User: What is the target, and where does the binder sit on it?

Target sequence: MIKLEISKEARDYILNNIDAITVESISMASCCGYSNEPVVFEYKPSAPEHYEEVIAGGIKVYVFKEGAVVAPGGARICLADNNSPFKWLNIEGLRYKDYFGGIPESD

Starting minibinder: SPRYEIRPGEDIRLVIYRDDNGNKVYDYQEGDKTVEIVIDEDGKIKVRIADPDSDTEYDVDTEEDVAELLKKQKVYALYILFKRYVDLLDQ

Co-folded model of the target and the binder:
């Protein structure tokens, strides 16, 4: 079971706006290479068998399982809004293993 | 000019790049649905949302209004990806 915390600000945002959240491993490719990074989406996954269901702060969170590496202190979801007009959910203490050469070609 | 391809799932593909005129382009596909966001150097924004049944273009004033439009049109994956990567080409 993944140890997961949610900040107060993130919890308030989720409860006011969203039915479910999902942490996906997204692949990003460019001329400089590719990587996988965690991104928090505001939906339920279509194929829940690929996710661990975690309850944190009374909120159900779906976390993509494949390649997940959790820091010893666990993962934490926070509300980010640095120098952007947007508020978005961010996750720390989680990373995904990169599959070198296994990602479709990019420009 | 950098070009980024983002694949959060099998049916979802987002390409982010600057075109030959210097416009920032977000070219999104989810199954049969496509969304194109074009932001020119003057900050004028056009969003085109198309599926087999409709094809609509919106003139949008701000990046915040783009995010609101995507949320209203229930393009939830792109709503998150746009907010997350809005500054990607400006770095």
């Amino acid at each position: 079971m993944i140890k997961l915390e949610i900040s107060k600000e993130a919890r308030d945002y989720i409860l006011n706006n969203i039915d479910a959240i999902t942490v996906e491993s997204i692949s990003m490719a460019s001329c400089c290479g590719y990587s996988n990074e965690p991104v928090v989406f505001e939906y339920k996954p279509s194929a829940p068998e690929h996710y661990e269901e975690v309850i944190a702060g009374g909120i159900k969170v779906y976390v993509f399982k494949e390649g997940a590496v959790v820091a010893p202190g666990g993962a934490r979801i926070c509300l980010a809004d640095n120098n952007s007009p947007f508020k978005w959910l961010n996750i720390e203490g989680l990373r995904y293993k990169d599959y070198f050469g296994g990602i479709p070609e990019s420009d | 000019s950098p070009r980024y391809e983002i694949r959060p799932g099998e049916d979802i593909r987002l390409v982010i790049y600057r075109d030959d005129n210097g416009n920032k382009v977000y070219d999104y596909q989810e199954g049969d649905k496509t969304v194109e966001i074009v932001i020119d150097e003057d900050g004028k924004i056009k969003v085109r949302i198309a599926d087999p049944d409709s094809d609509t273009e919106y003139d949008v004033d701000t990046e915040e209004d783009v995010a609101e439009l995507l949320k209203k049109q229930k393009v939830y994956a792109l709503y998150i990806l746009f907010k997350r990567y809005v500054d990607l080409l400006d770095q």

Expert: The target is an FeS cluster biogenesis domain-containing protein from Bacillota. Its site combines an exposed strand edge, a surface around Phe41 and a loop carrying Phe86. All structures and outcomes here are predictions, with no binding measurements behind them.

The binder's first strand pairs with that edge, Glu5 and Arg7 making backbone hydrogen bonds to target Ala29 and Ser27. Its second helix lays Ala77, Ile80 and Leu81 against target Phe41, and both of its helices meet target Phe86.

User: What does E63V+K83F+V86M do?

Expert: This mutant comes out behind the start in the prediction. In the second helix, Lys83 rests on target Phe86 and hydrogen-bonds to the backbone of target Lys87; phenylalanine does neither, leaning on target Trp88 instead. Met86 loses valine's contact with target Phe86, and Val63, in the first helix, loses glutamate's faint one. Poorer coverage of that ring may be the cost, though no single mutation can be blamed.

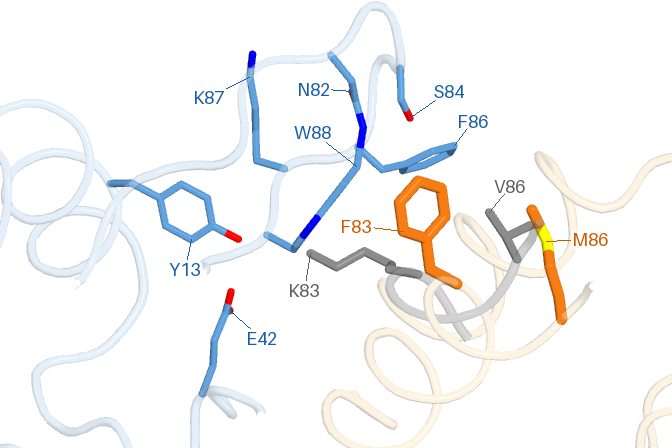
K83F and V86M, with old side chains in gray, new ones in orange and target residues, including Phe86, Lys87 and Trp88, in blue. The close-ups each come from a single predicted structure, whose polar contacts are dashed; the text follows the consensus of the predictions, so the two can differ.

User: And D20E?

Expert: It is predicted to be harmless but no help, so the start remains the running best. Neither acidic side chain has a lasting contact with the target from this binder loop.

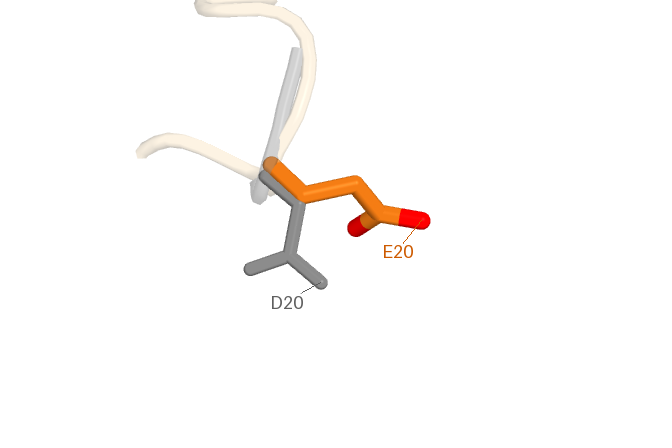
D20E, with no target residue near enough to draw.

User: How about D87L?

Expert: The predicted effect is neutral. Asp87, in the second helix, only grazes target Asn83, while leucine settles against target Ser84. That contact brings no evident benefit, and the mutation is not kept.

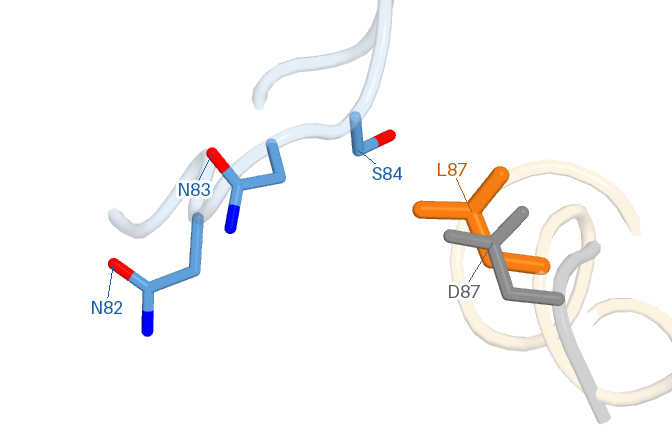
D87L beside target Asn82, Asn83 and Ser84.

User: What happens with E10K+E63K+A77K?

Expert: It is a predicted gain and becomes the running best. In the second helix, Lys77 keeps alanine's contact with target Phe41 and reaches on to target Tyr43, adding packing and a hydrogen bond. Lys63 lies against target Phe86, which glutamate only brushed. Loop position 10 has no stable contact either way, and binder Arg84 loses its salt bridge to target Glu37. Lysine's long hydrocarbon stem plausibly suits these aromatic rings, but the credit belongs to the set.

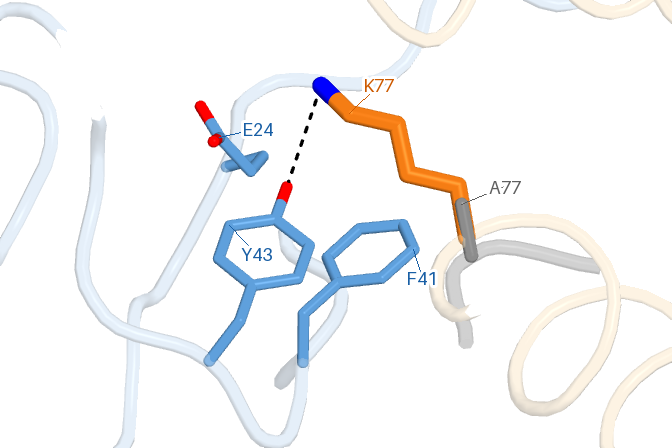
A77K with target Glu24, Phe41 and Tyr43.

User: What about E5A?

Expert: The prediction is essentially unchanged, and Glu5 stays. Both residues bond to target Ala29 through the backbone, so the strand pairing apparently does not need this side chain.

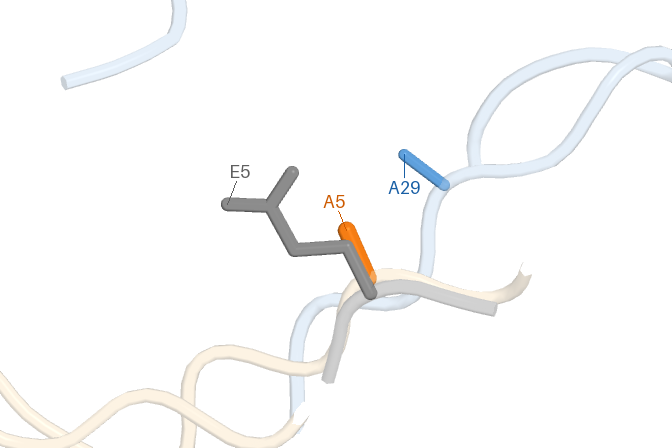
E5A opposite target Ala29.

User: How does P8L fare?

Expert: It comes out ahead in the prediction and is carried forward. In the running best, Pro8 of the first strand hardly reaches target Ile26. Leucine fits against target Ile26, Phe41 and Glu24, probably burying more nonpolar surface. The gain comes even though binder Lys77 loses its hydrogen bond to target Tyr43.

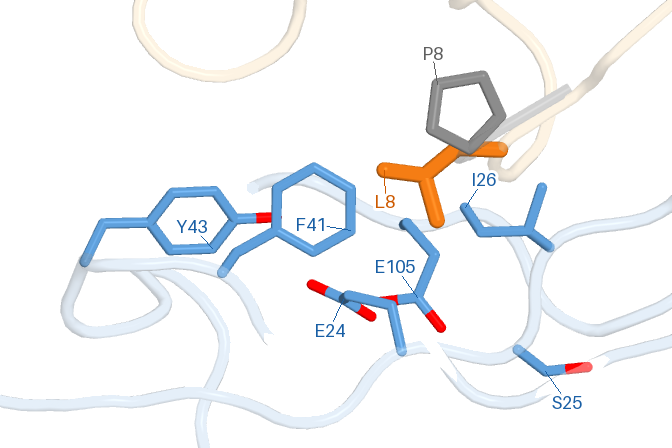
P8L among target Glu24, Ile26 and Phe41.

User: And Y76L?

Expert: The predicted effect is positive, making this the running best. Tyr76, in the second helix, has no settled contact with the target, whereas leucine rests against target Tyr43. Binder Arg84 also picks up packing with target Val39 and a hydrogen bond to target Asn90. The smaller aliphatic side chain may let the helix seat better.

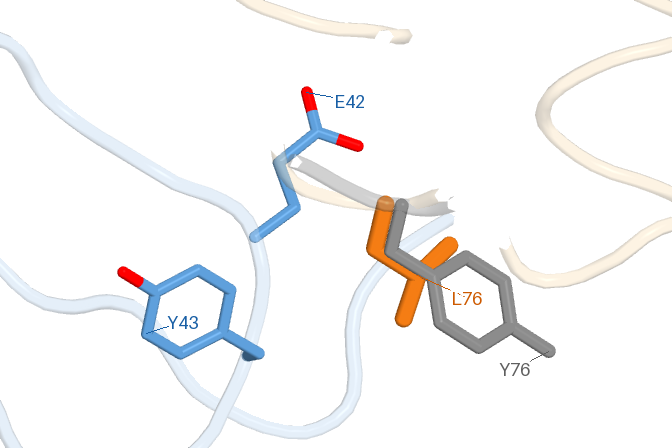
Y76L near target Glu42 and Tyr43.

User: What does L8E+K63R+K83S give?

Expert: A large predicted loss, so it is dropped. Glu8 still touches target Ile26, but gives up leucine's other packing, including target Phe41, and puts a negative charge near target Glu24. Arg63 stays on target Phe86 as lysine did. Ser83 meets target Phe86 and Trp88 but lacks the bond to the Lys87 backbone, which binder Tyr79 now makes. Binder Leu76 and Val86 also lose their contacts. Charge repulsion is a likely contributor, although this mutant does not isolate it.

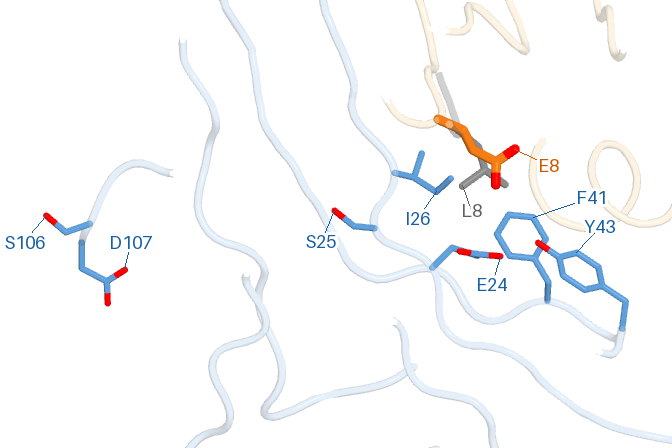
L8E with target Glu24, Ile26, Phe41 and Asp107.

User: How about I6V+K10R+Y79L?

Expert: The combination is predicted to be harmful and is not kept. In the first strand, Ile6 spans target Ile26 and Met28, while the shorter valine reaches only Met28. In the second helix, Leu79 loses tyrosine's light touch on target Tyr13 and Glu42. Arg10, like lysine, holds no contact, and binder Lys83 loses its bond to target Lys87. These small losses may add up.

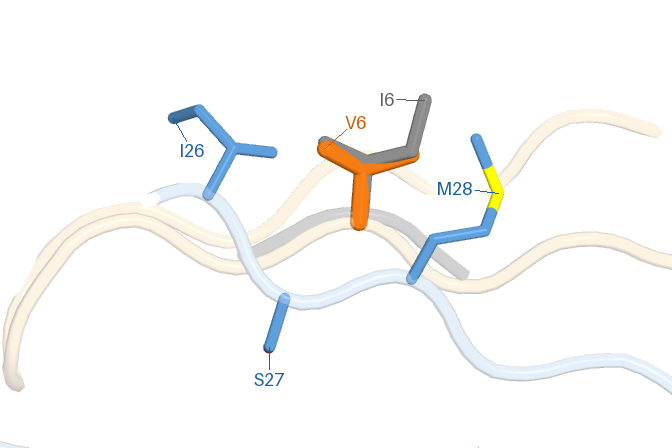
I6V alongside target Ile26, Ser27 and Met28.

User: What is the outcome of K63P+I80Q+R84Y?

Expert: It falls behind the running best in the prediction. Pro63 still meets target Phe86. Gln80 keeps target Phe41, trading isoleucine's contact with target Glu42 for packing and a backbone hydrogen bond at Val40. Tyr84 keeps target Val39, adds Trp88 and bonds to Glu37 in place of Asn90. Elsewhere, binder Lys83 gains a salt bridge to target Glu42, while binder Lys77 leaves target Phe41. The contacts alone do not explain the loss; proline in a helix or a partly buried glutamine could be costly.

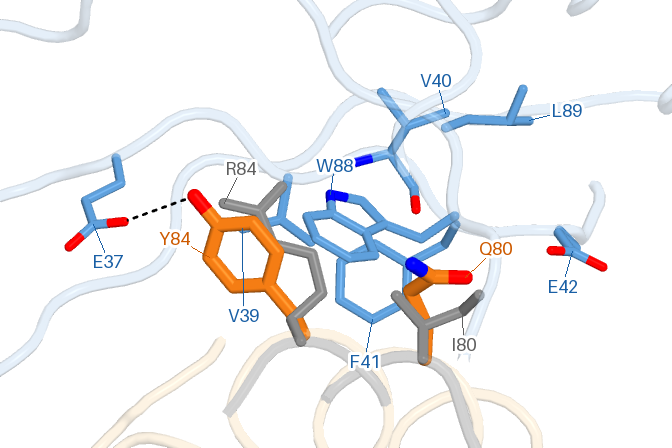
R84Y and I80Q with target Glu37, Val39, Val40, Phe41 and Trp88.

User: And I80F?

Expert: The predicted effect is negative, so Ile80 stays. Phenylalanine retains the contacts with target Phe41 and Glu42 and adds Tyr43, but binder Leu76 loses its own hold on that tyrosine. The bulkier ring may be crowding out a useful neighbor.

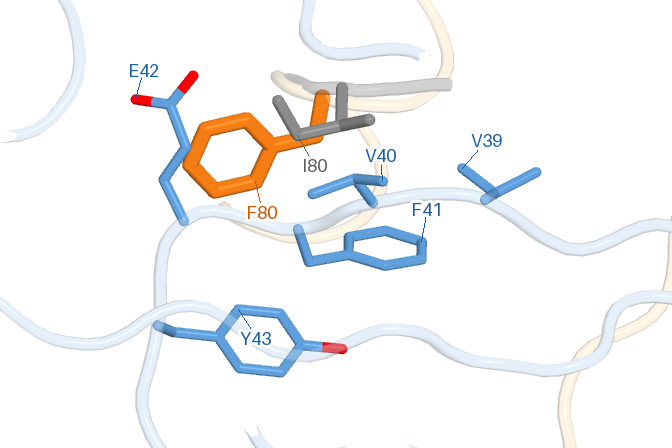
I80F against target Phe41, Glu42 and Tyr43.

User: What does L8V do?

Expert: It comes out about level in the prediction, and Leu8 is retained. Valine keeps target Glu24 and Ile26 while letting go of Phe41 and Asp107. A branched nonpolar side chain against the first pair seems to be enough.

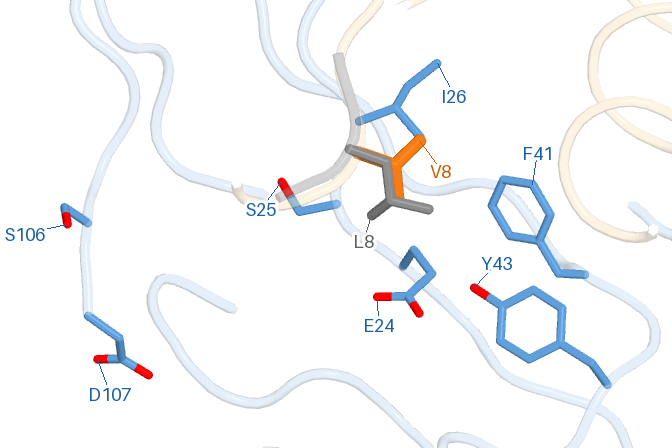
L8V with target Glu24, Ile26, Phe41 and Asp107.

User: How does Y79T compare?

Expert: It is a predicted loss and is set aside. Tyr79 only skims target Tyr13 and Glu42, threonine makes no lasting contact, and binder Arg84 loses its bond to target Asn90. The tyrosine may help position the helix, since its direct contacts look too slight to explain the result.

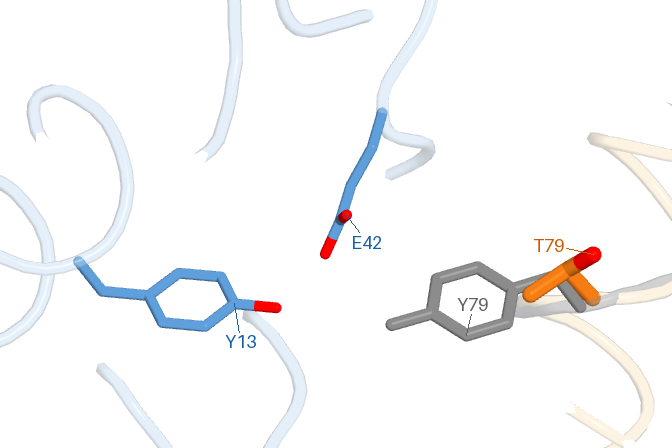
Y79T near target Tyr13 and Glu42.

User: What about L88T?

Expert: This mutation is predicted to be harmful, so Leu88 remains. Near the end of the second helix, leucine lightly touches target Met28. Threonine loses that touch, and binder Arg84 comes away from target Val39 and Asn90, although binder Phe82 gains target Phe86. Threonine is a poorer helix former, which might unsettle this segment.

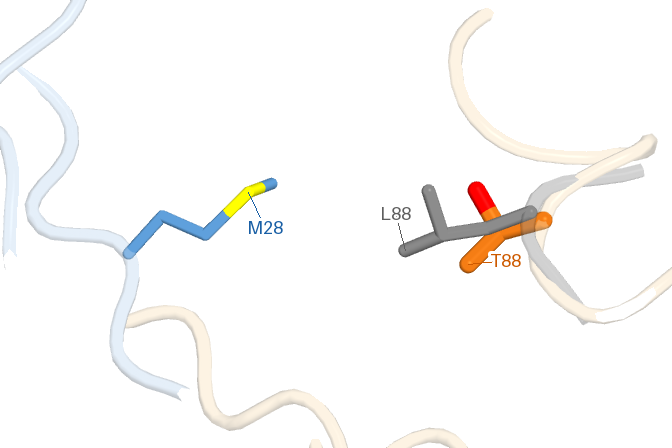
L88T beside target Met28.

User: And R3T+Y4W+K83I?

Expert: There is no clear predicted change, and the running best stands. Thr3, just before the first strand, grazes target Ala29, Ser30 and Cys31 as arginine did, and Trp4 covers target Met28 and Ser30 like tyrosine. Ile83 keeps target Phe86 and adds Trp88 but loses the bond to Lys87. Binder Lys63 and Arg84 lose their contacts too. New nonpolar packing may compensate, but the contacts do not settle it.

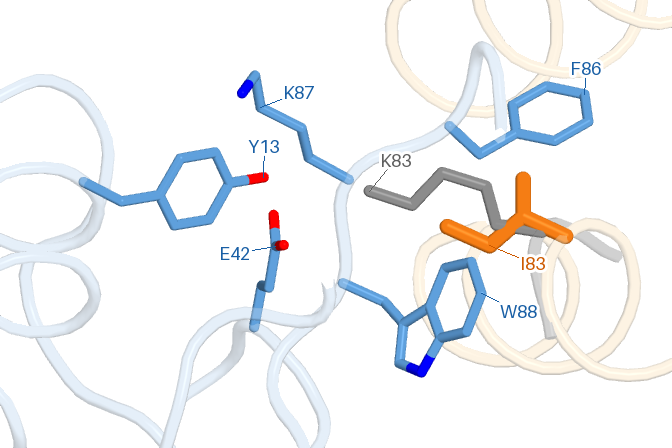
K83I with target Phe86, Lys87 and Trp88.

User: What happens with K10E?

Expert: The reversal is neutral in the prediction, and Lys10 stays. Neither residue engages the target steadily from this loop. That suggests the earlier gain from E10K+E63K+A77K comes from position 63, position 77 or both.

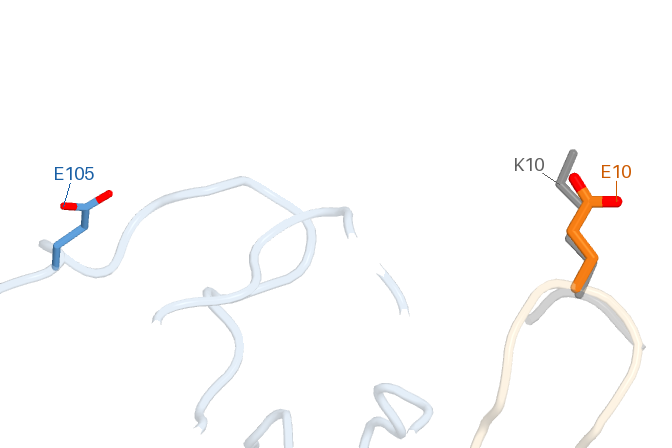
K10E near target Glu105.

User: How about L76M?

Expert: It comes out behind in the prediction and is not adopted. Leucine sits against target Tyr43, whereas methionine only brushes target Phe41, Glu42 and Tyr43, and binder Arg84 loses its bond to target Asn90. Since tyrosine also does less well here, leucine's compact, branched shape seems to matter.

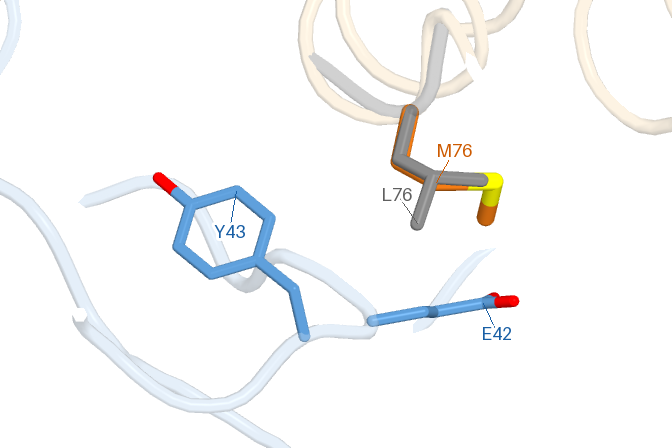
L76M beside target Glu42 and Tyr43.

User: Which design is best overall?

Expert: The one carrying P8L+E10K+E63K+Y76L+A77K. It comes out far ahead of the start in the prediction, and its interface is modelled with confidence.

Final sequence: SPRYEIRLGKDIRLVIYRDDNGNKVYDYQEGDKTVEIVIDEDGKIKVRIADPDSDTEYDVDTKEDVAELLKKQKVLKLYILFKRYVDLLDQ

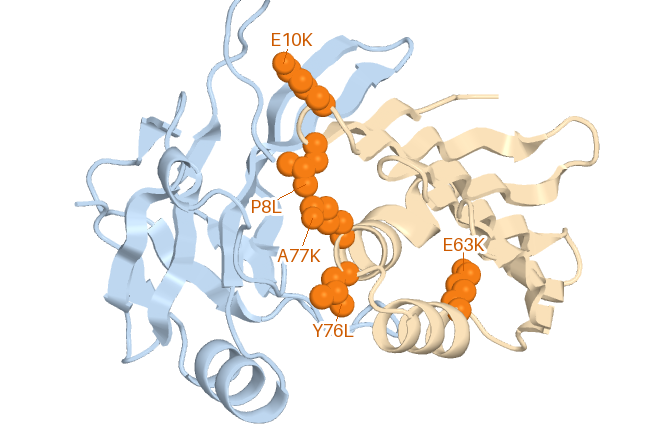
The whole final complex, with the target in pale blue, the binder in pale orange and side chains that differ from the start as orange spheres.

User: So what does this target want from a binder?

Expert: The predictions favor a strand paired with target Ser27 and Ala29 through the backbone, with nonpolar side chains alongside: an aromatic at binder position 4, isoleucine at 6, and leucine or valine at 8, together covering target Met28 and Ile26.

Around target Phe41 and Tyr43, they favor binder Leu76, Ile80 and Leu81 with the long side chain of Lys77. Target Phe86 is covered by binder Lys63, Ala67, Lys83 and Val86. Binder Lys83, Arg84 and Tyr85 add hydrogen bonds, though one mutant loses those of Lys83 and Arg84 without a net predicted cost.

The predictions argue against phenylalanine at binder position 80, methionine or tyrosine at 76, and probably an acid at 8, next to target Glu24. They also favor keeping binder Tyr79 and Leu88 over threonine, even though both scarcely meet the target.